The target was an IPExxxVDY family protein from Flavobacteriaceae: MIQFDMCESLIILDQSKNGILTFCNRSKLFQLIFNNLCFELYEWELDAFKEYIHQLDASYWEKQLKHWSQQRKIPISVGKKHFIVLVNKEELIEIKQLLRYEKLQPELIGYHDIDYTFIEN

The starting binder was an antibody Fv, with its heavy chain (HC) and light chain (LC) each numbered sequentially: VH: EVQLVESGGGLVQPGRSLRLSCTTSGFKFQYWGVSWFRQAPGKGLEWVGFIDTRLFGYTAEYAAFVKGRFTISRDDSRSIAYLQMTSLKPEDTAVYYCSRLDINSGGKEYWGQGTLVTVSS VL: DILMTQTPLSLSVTPGQPASISCKSSQSVVNIFGISLLYWYLQKPGQSPQLLIYEASYRKSGVPERFSGSGSGTDFTLKIRRVEAEDVGVYYCMQLVQDPRTFGQGTKVEIK

Here is the predicted structure of the unmutated complex.
Amino acid sequence: MIQFDMCESLIILDQSKNGILTFCNRSKLFQLIFNNLCFELYEWELDAFKEYIHQLDASYWEKQLKHWSQQRKIPISVGKKHFIVLVNKEELIEIKQLLRYEKLQPELIGYHDIDYTFIEN
Amino acid sequence: EVQLVESGGGLVQPGRSLRLSCTTSGFKFQYWGVSWFRQAPGKGLEWVGFIDTRLFGYTAEYAAFVKGRFTISRDDSRSIAYLQMTSLKPEDTAVYYCSRLDINSGGKEYWGQGTLVTVSS
Amino acid sequence: DILMTQTPLSLSVTPGQPASISCKSSQSVVNIFGISLLYWYLQKPGQSPQLLIYEASYRKSGVPERFSGSGSGTDFTLKIRRVEAEDVGVYYCMQLVQDPRTFGQGTKVEIK
């Protein structure tokens, strides 16, 4: 059961214009929320998703779909077969940035930052 | 350099079993699907099956002529894919290839050199 | 299953002359994005298959410009503008739009 609203120890790992990456120490799930999408991932799923997203070649897809009327031309496969999310190049870059959460160091957040919950996991 | 090397082929009697291995190096194996193909002596190519990554549930697909007899699996920690063949028939005699096809960025495909399986009494 | 039919099955070409291979599918190999998931392979004597053309018309990196693919829907063509000795082998088309993935019967190209 996914309980994003019920996570009492939610940690914000990174945030961007259109998205946020969080971690719930209780469930051990990461949540990547981007526009109207929510990906809820165990750490190994997050690692695999990062690599999958890195392998996507935006220039290739933009060329293949150049005559397609949709603005979002980069397909991301989600779940099992036939579920595809479309993003544009700027959105793909933003997702990649959110997935590099090591940019957020606990000591850079504040002087009463004693929460070690996301470090464990 | 990306490499795939098939092994485990040989002479086997009808009705027996054989396991082929696809040993890989030069890429992060766990993030790539693997296909098996075969080619009977003097004949054309046939797709045998495919196994996806952990992110996509290790889902496997098979050609009808091997379904129920062949099983594709993988060991991501060792970077090896397997083709377990059971109830072997003379018509299964072929060179078996493993391959990594990148359908997400086009054109990045690698094949092994093949291993010969001969099913004969 | 999508049946892939190649013609001709054998082709003997004088060096420097063009060659053309047809591949027809029993149903559309176009995905929801309008991309033809049609692939051309060359298997040189004694070697593993190698990809030449992906998605009907795009050459894999390192493939000479004399190779070109065209077509859409169910009717596809591989052309070799000027056949060279190194082009000898069996050419296969393959569809990737649905499982099981299927190949054409192959077209053997020889120099004469």

All structures and binding changes described here were predicted by a computational model, not observed in experiments.

The first design combined HC S105D with LC F33L. HC S105, in CDR-H3, had only grazed target Q55, D57 and Y60, whereas LC F33, in CDR-L1, had packed against target L65, W68, P75, I84 and L86. The design was predicted to bind more weakly than the starting binder. It could not be placed reliably on the target. Leucine may have filled the hydrophobic patch less well, or aspartate may have been repelled by target D57.

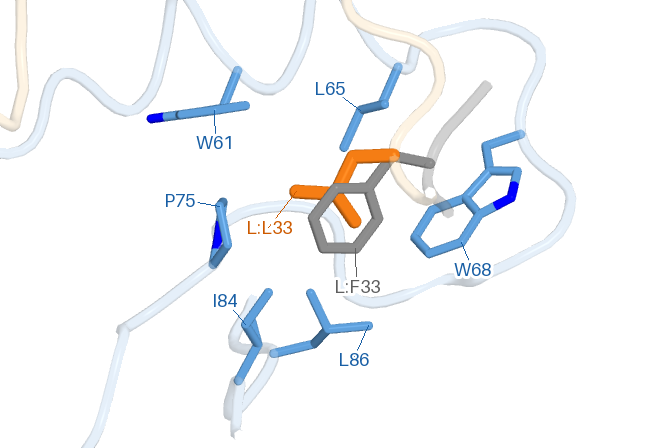
LC F33L beside target L65, W68, P75, I84 and L86, with the old side chain gray, the new one orange and target residues blue. Each close-up shows one of several predicted models, with close polar atoms joined by dashes; the text goes by what most predictions agree on, which may be fewer bonds.

The second design, also made from the starting binder, carried HC F56A and LC E55I. HC F56, in CDR-H2, had rested on target S77 and G79, and LC E55, in CDR-L2, had packed against and hydrogen-bonded to target Y60. The pair was predicted to be deleterious. No dependable binding mode emerged. Loss of the aromatic ring, of the hydrogen-bonding carboxylate, or of both could have been responsible.

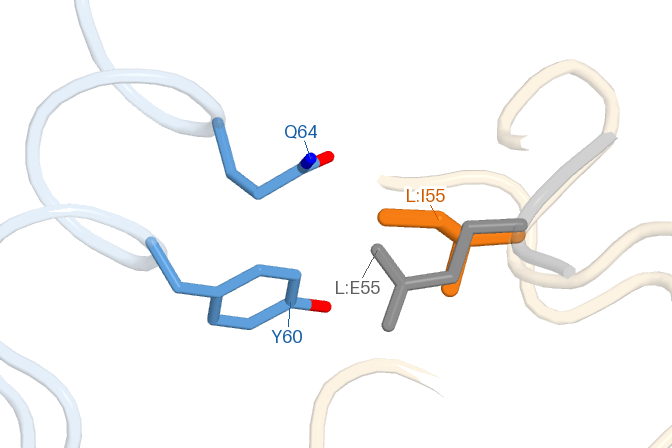
LC E55I, overlaid on the earlier pose, near target Y60 and Q64.

HC Y31R, HC G106I and LC E55V were then introduced together. HC Y31, in CDR-H1, had lain against A48 and E51 on a target helix, while HC G106, in CDR-H3, had brushed target Y60, the partner of LC E55. This design was expected to be a weaker binder than the starting one. Its contacts were uncertain, but valine could not have kept the side-chain hydrogen bond, and the other replacements may have disturbed packing.

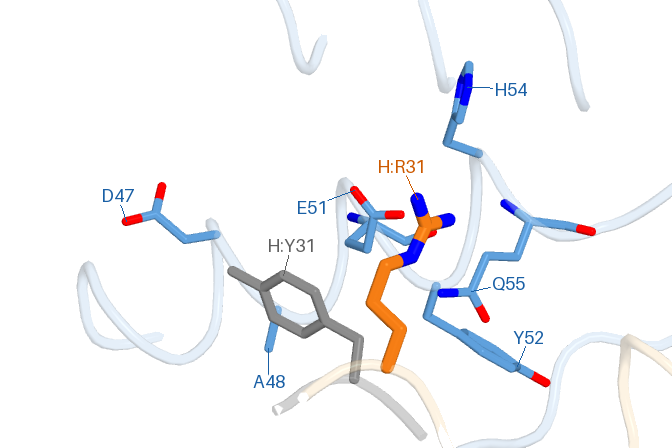
HC Y31R, overlaid on the earlier pose, near target D47, A48, E51 and Q55.

The next design paired HC T53K in CDR-H2 with LC L37Q in CDR-L1. Neither original residue had made a persistent target contact. The design was predicted to bind more tightly and became the best design so far. HC K53 lightly touched target Y52 and Q55, and LC Q37 remained out of contact. Elsewhere, HC Y31 gained a backbone hydrogen bond to target Q55, and HC S105 packed against target D57. The benefit may therefore have come from loop positioning, although neither replacement could be credited alone.

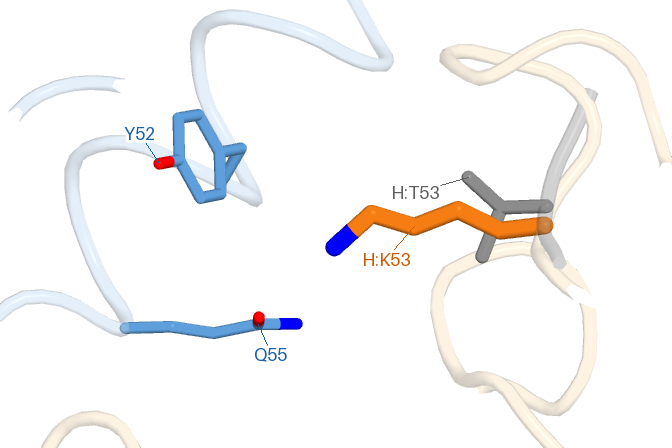
HC T53K beside target Y52 and Q55.

On this new background, HC G106P replaced the glycine that had skimmed target Y60. The replacement was predicted to be strongly deleterious and was not kept. The complex could not be modelled with confidence. Proline restricts the backbone, and in this sequence context it may have favored a CDR-H3 shape that fitted poorly.

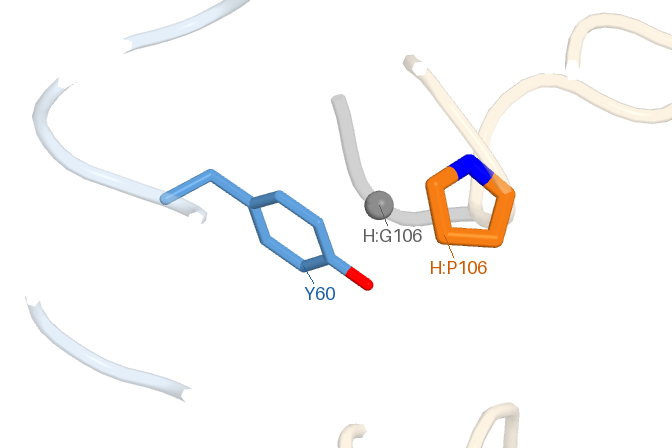
HC G106P, overlaid on the earlier pose, near target Y60.

HC F56Y added a hydroxyl group to a ring that, in the best design so far, packed against target Y52. Binding was predicted to be weaker. With no reliable pose, the cause remained open, but the hydroxyl may have been crowded or buried without a partner.

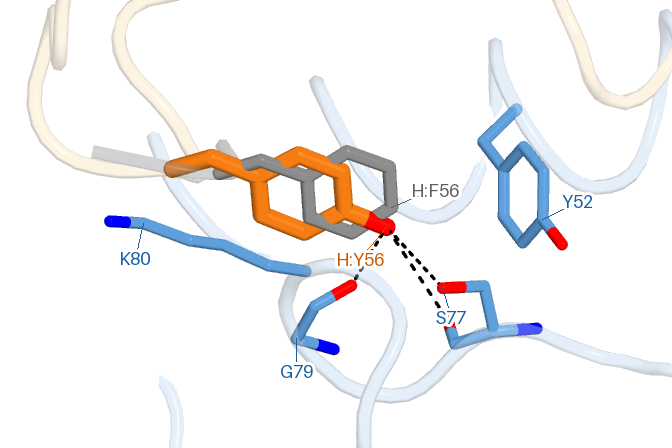
HC F56Y with target Y52, S77, G79 and K80.

Another design combined HC K28R and HC W32I in CDR-H1 with LC I32E in CDR-L1. HC W32 had packed against target Q55, while HC K28 and LC I32 had made marginal contact with target E51 and I84, respectively. The result was expected to be a much weaker binder. Its placement was unresolved. Removing the broad indole surface and putting a charge beside a hydrophobic patch were both plausible causes.

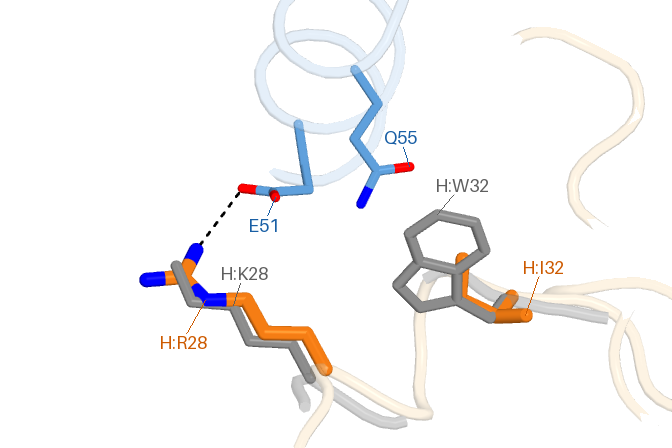
HC K28R and HC W32I near target E51 and Q55.

LC I35L, LC S36T and LC K60V were tested as a set. LC I35, in CDR-L1, had packed against the helical target residues Q64 and L65, whereas its neighbor LC S36 and the CDR-L2 residue LC K60 had no lasting target contact. The set was predicted to be beneficial and was carried forward. LC L35 kept the same partners, the other two positions stayed off the target, and LC E55 gained packing against target Q64. A subtle adjustment of the LC loops may have helped, but the individual contributions were not separated.

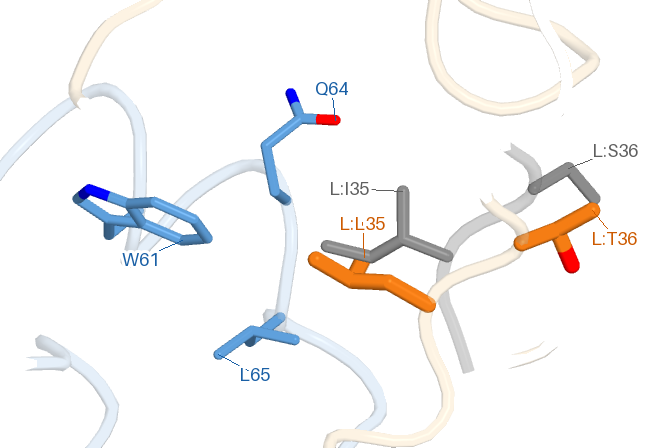
LC I35L and LC S36T with target W61, Q64 and L65.

HC N104D altered a CDR-H3 residue that had packed against target L56 and formed backbone hydrogen bonds with target D57 and W61. The design was predicted to bind far more weakly than the best design so far. No trustworthy pose was obtained. Because aspartate nearly matches asparagine in shape, the likely problems were its negative charge near target D57 and the loss of the amide hydrogen-bond donor.

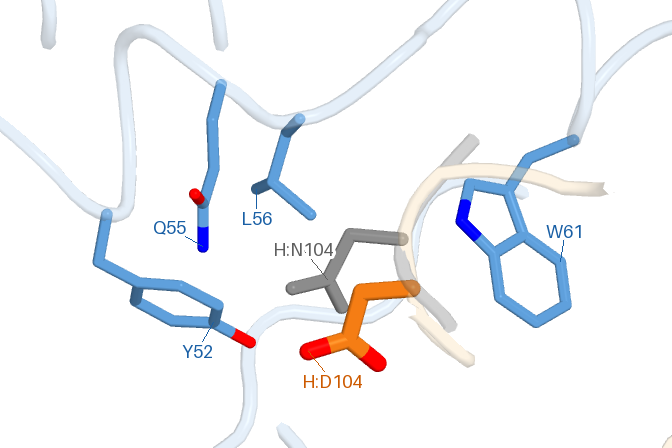
HC N104D among target Y52, Q55, L56 and W61.

In CDR-H2, HC L55V replaced a leucine that had nestled against target A48, F49 and Y52. This was predicted to be highly deleterious. The new contacts could not be established, but the shorter, beta-branched valine probably failed to reach this hydrophobic face of the helix.

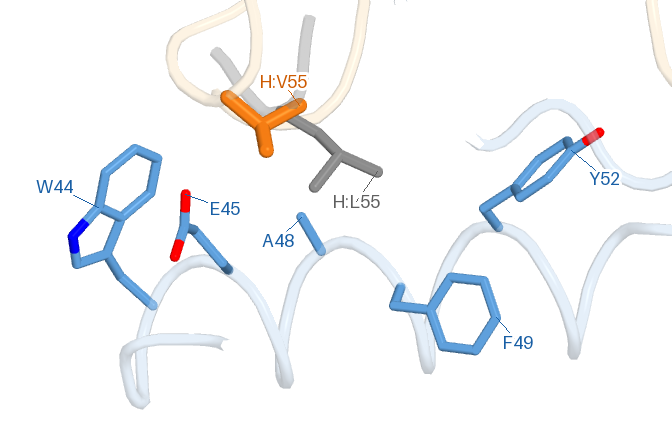
HC L55V facing target W44, A48, F49 and Y52.

HC G106P was tried again, now in the design carrying LC I35L, S36T and K60V, where the glycine still only grazed target Y60. Here it was predicted to be beneficial, and it was retained. The proline made no stable target contact, but HC I103 newly packed against target Y52, Q55 and L56. HC N104 lost its backbone hydrogen bonds to target D57 and W61, and LC F33 lost contact with target I84. Proline may have held CDR-H3 in a shape whose packing outweighed those losses. The opposite outcomes of one replacement suggested a dependence on the LC background, although the contacts did not show how.

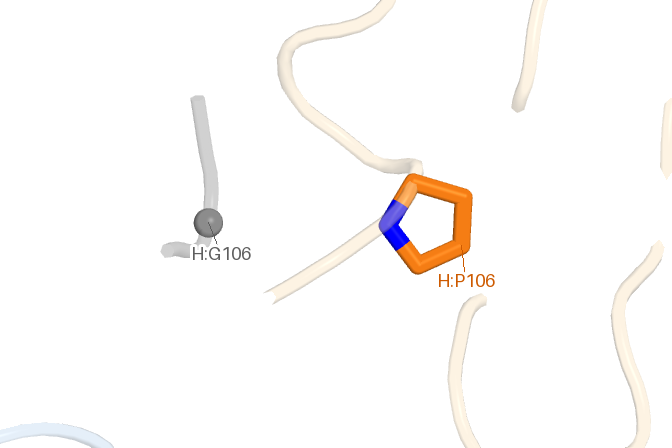
HC G106P, with the earlier binder overlaid on the new pose and no target residue close enough to draw.

HC V34L in CDR-H1 and HC Y58F in CDR-H2 changed two residues that had not consistently touched the target. The design was predicted to bind more weakly than the best design so far. Neither new residue engaged the target, but HC F56 lost target G79, and HC I103 lost target Y52 and Q55. These losses apparently outweighed a salt bridge gained between HC E61 and target K81, together with new packing of HC P106 on target Y60 and LC F33 on target I84.

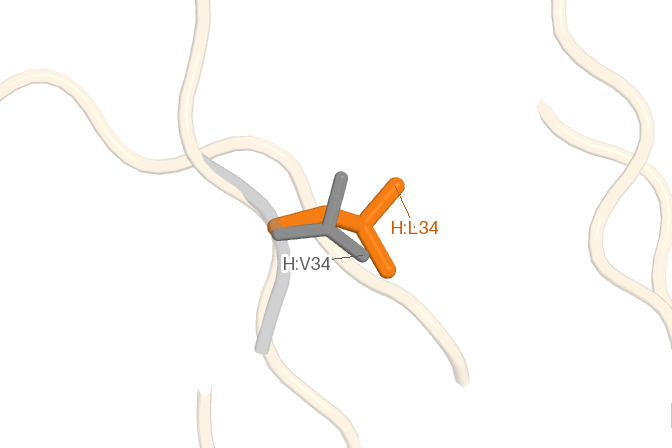
HC V34L, with no target residue near enough to be shown.

HC G107A added a methyl group at a CDR-H3 position with no sustained target contact. The design was expected to be a stronger binder and became the best design so far. The alanine also stayed off the target, and the contacts did not explain the gain. Reduced loop flexibility was one possibility.

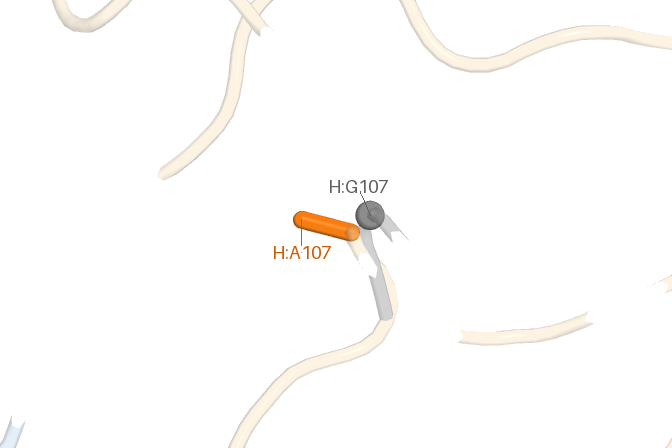
HC G107A, with no target residue within drawing range.

HC Y31E replaced the tyrosine that had packed against target A48 and E51 and made a backbone hydrogen bond to target Q55. Much weaker binding was predicted. The glutamate kept only the contact with target E51, although HC K28 gained a salt bridge to that residue. The penalty probably reflected both the missing ring and a negative charge placed near target D47 and E51.

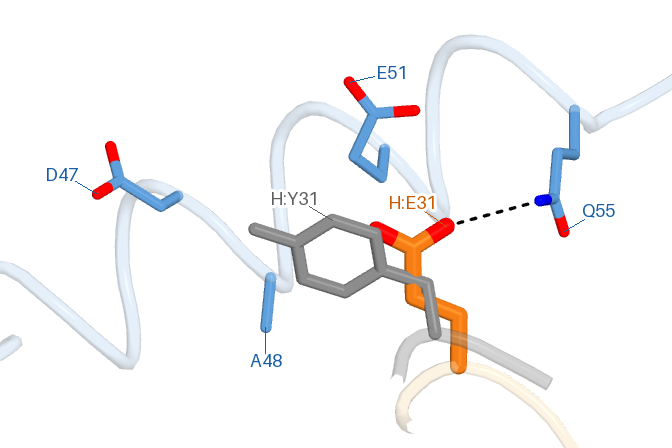
HC Y31E beside target D47, A48, E51 and Q55.

HC N104G removed a side chain that, by this stage, hydrogen-bonded to target W61 and to the backbone of target Q55 and D57, while packing against target L56, D57 and Y60. The design was expected to be a far weaker binder. Glycine merely brushed target Y60 and W61. HC I103 also lost target Q55 and L56, and HC S105 lost target Y60, which HC P106 now contacted. The asparagine thus appeared to anchor its neighbors as well as itself.

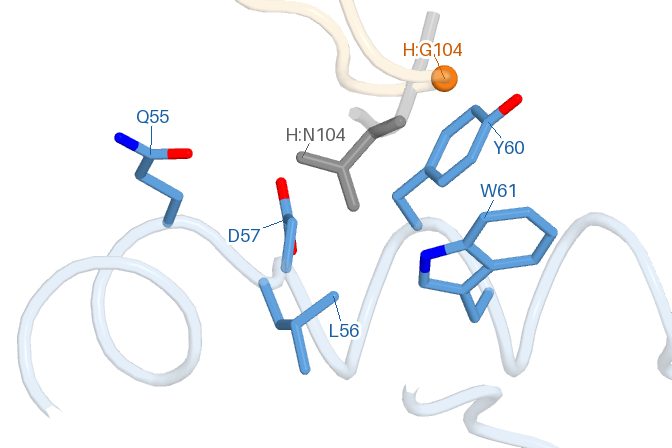
HC N104G with target Q55, L56, D57, Y60 and W61.

HC Y31Q put a neutral amide in place of the ring lying against target A48 and E51. The replacement was predicted to be deleterious. Glutamine preserved the contact with target E51 and the backbone hydrogen bond to target Q55, but lost target A48. The penalty was smaller than with glutamate, suggesting that ring packing mattered in itself and that negative charge added a further cost.

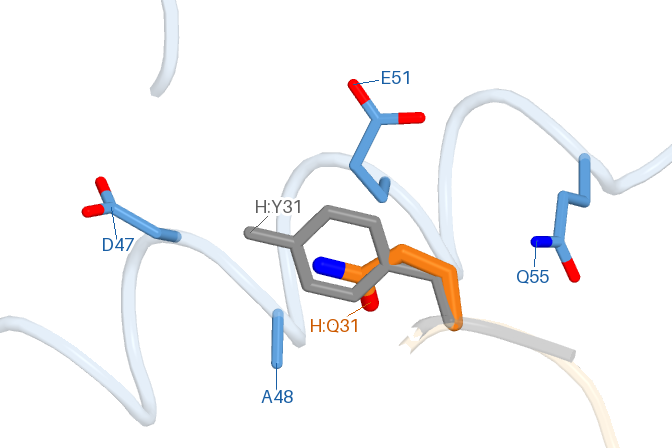
HC Y31Q beside target D47, A48, E51 and Q55.

The best design overall carried HC T53K, G106P and G107A with LC I35L, S36T, L37Q and K60V. It had a confidently modelled interface and was predicted to bind far more tightly than the starting binder.

Its sequence was: VH: EVQLVESGGGLVQPGRSLRLSCTTSGFKFQYWGVSWFRQAPGKGLEWVGFIDKRLFGYTAEYAAFVKGRFTISRDDSRSIAYLQMTSLKPEDTAVYYCSRLDINSPAKEYWGQGTLVTVSS VL: DILMTQTPLSLSVTPGQPASISCKSSQSVVNIFGLTQLYWYLQKPGQSPQLLIYEASYRVSGVPERFSGSGSGTDFTLKIRRVEAEDVGVYYCMQLVQDPRTFGQGTKVEIK

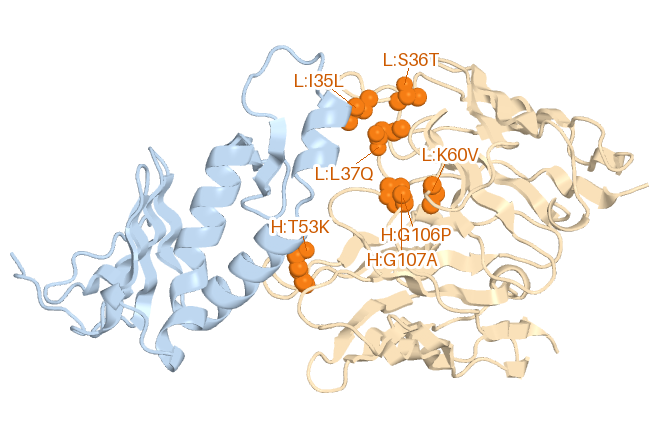
The whole final complex, with the target pale blue, the binder pale orange and side chains that differ from the start as orange spheres.

Overall, the predictions favored aromatic and hydrophobic side chains along the target surface from A48 to L56: tyrosine at HC 31, tryptophan at HC 32, leucine at HC 55, phenylalanine at HC 56 and isoleucine at HC 103. They strongly favored a neutral, hydrogen-bonding asparagine at HC 104, beside target Q55, D57 and W61. LC F33 and L35 covered target Q64, L65 and W68, and LC E55 hydrogen-bonded to target Y60. HC R54 packed against target W44, and HC K108 formed a salt bridge with target D57. The evidence was less direct for HC W32, LC F33 and LC E55, which were replaced only in combinations, and for HC R54, I103 and K108, which were never varied.

The predictions disfavored acidic residues at HC 31 and 104, smaller side chains at the main contacts and a hydroxyl on HC F56. Predicted gains came mostly from replacements beside the contact residues, including alanine at HC 107 and, only once the LC carried I35L, S36T and K60V, proline at HC 106.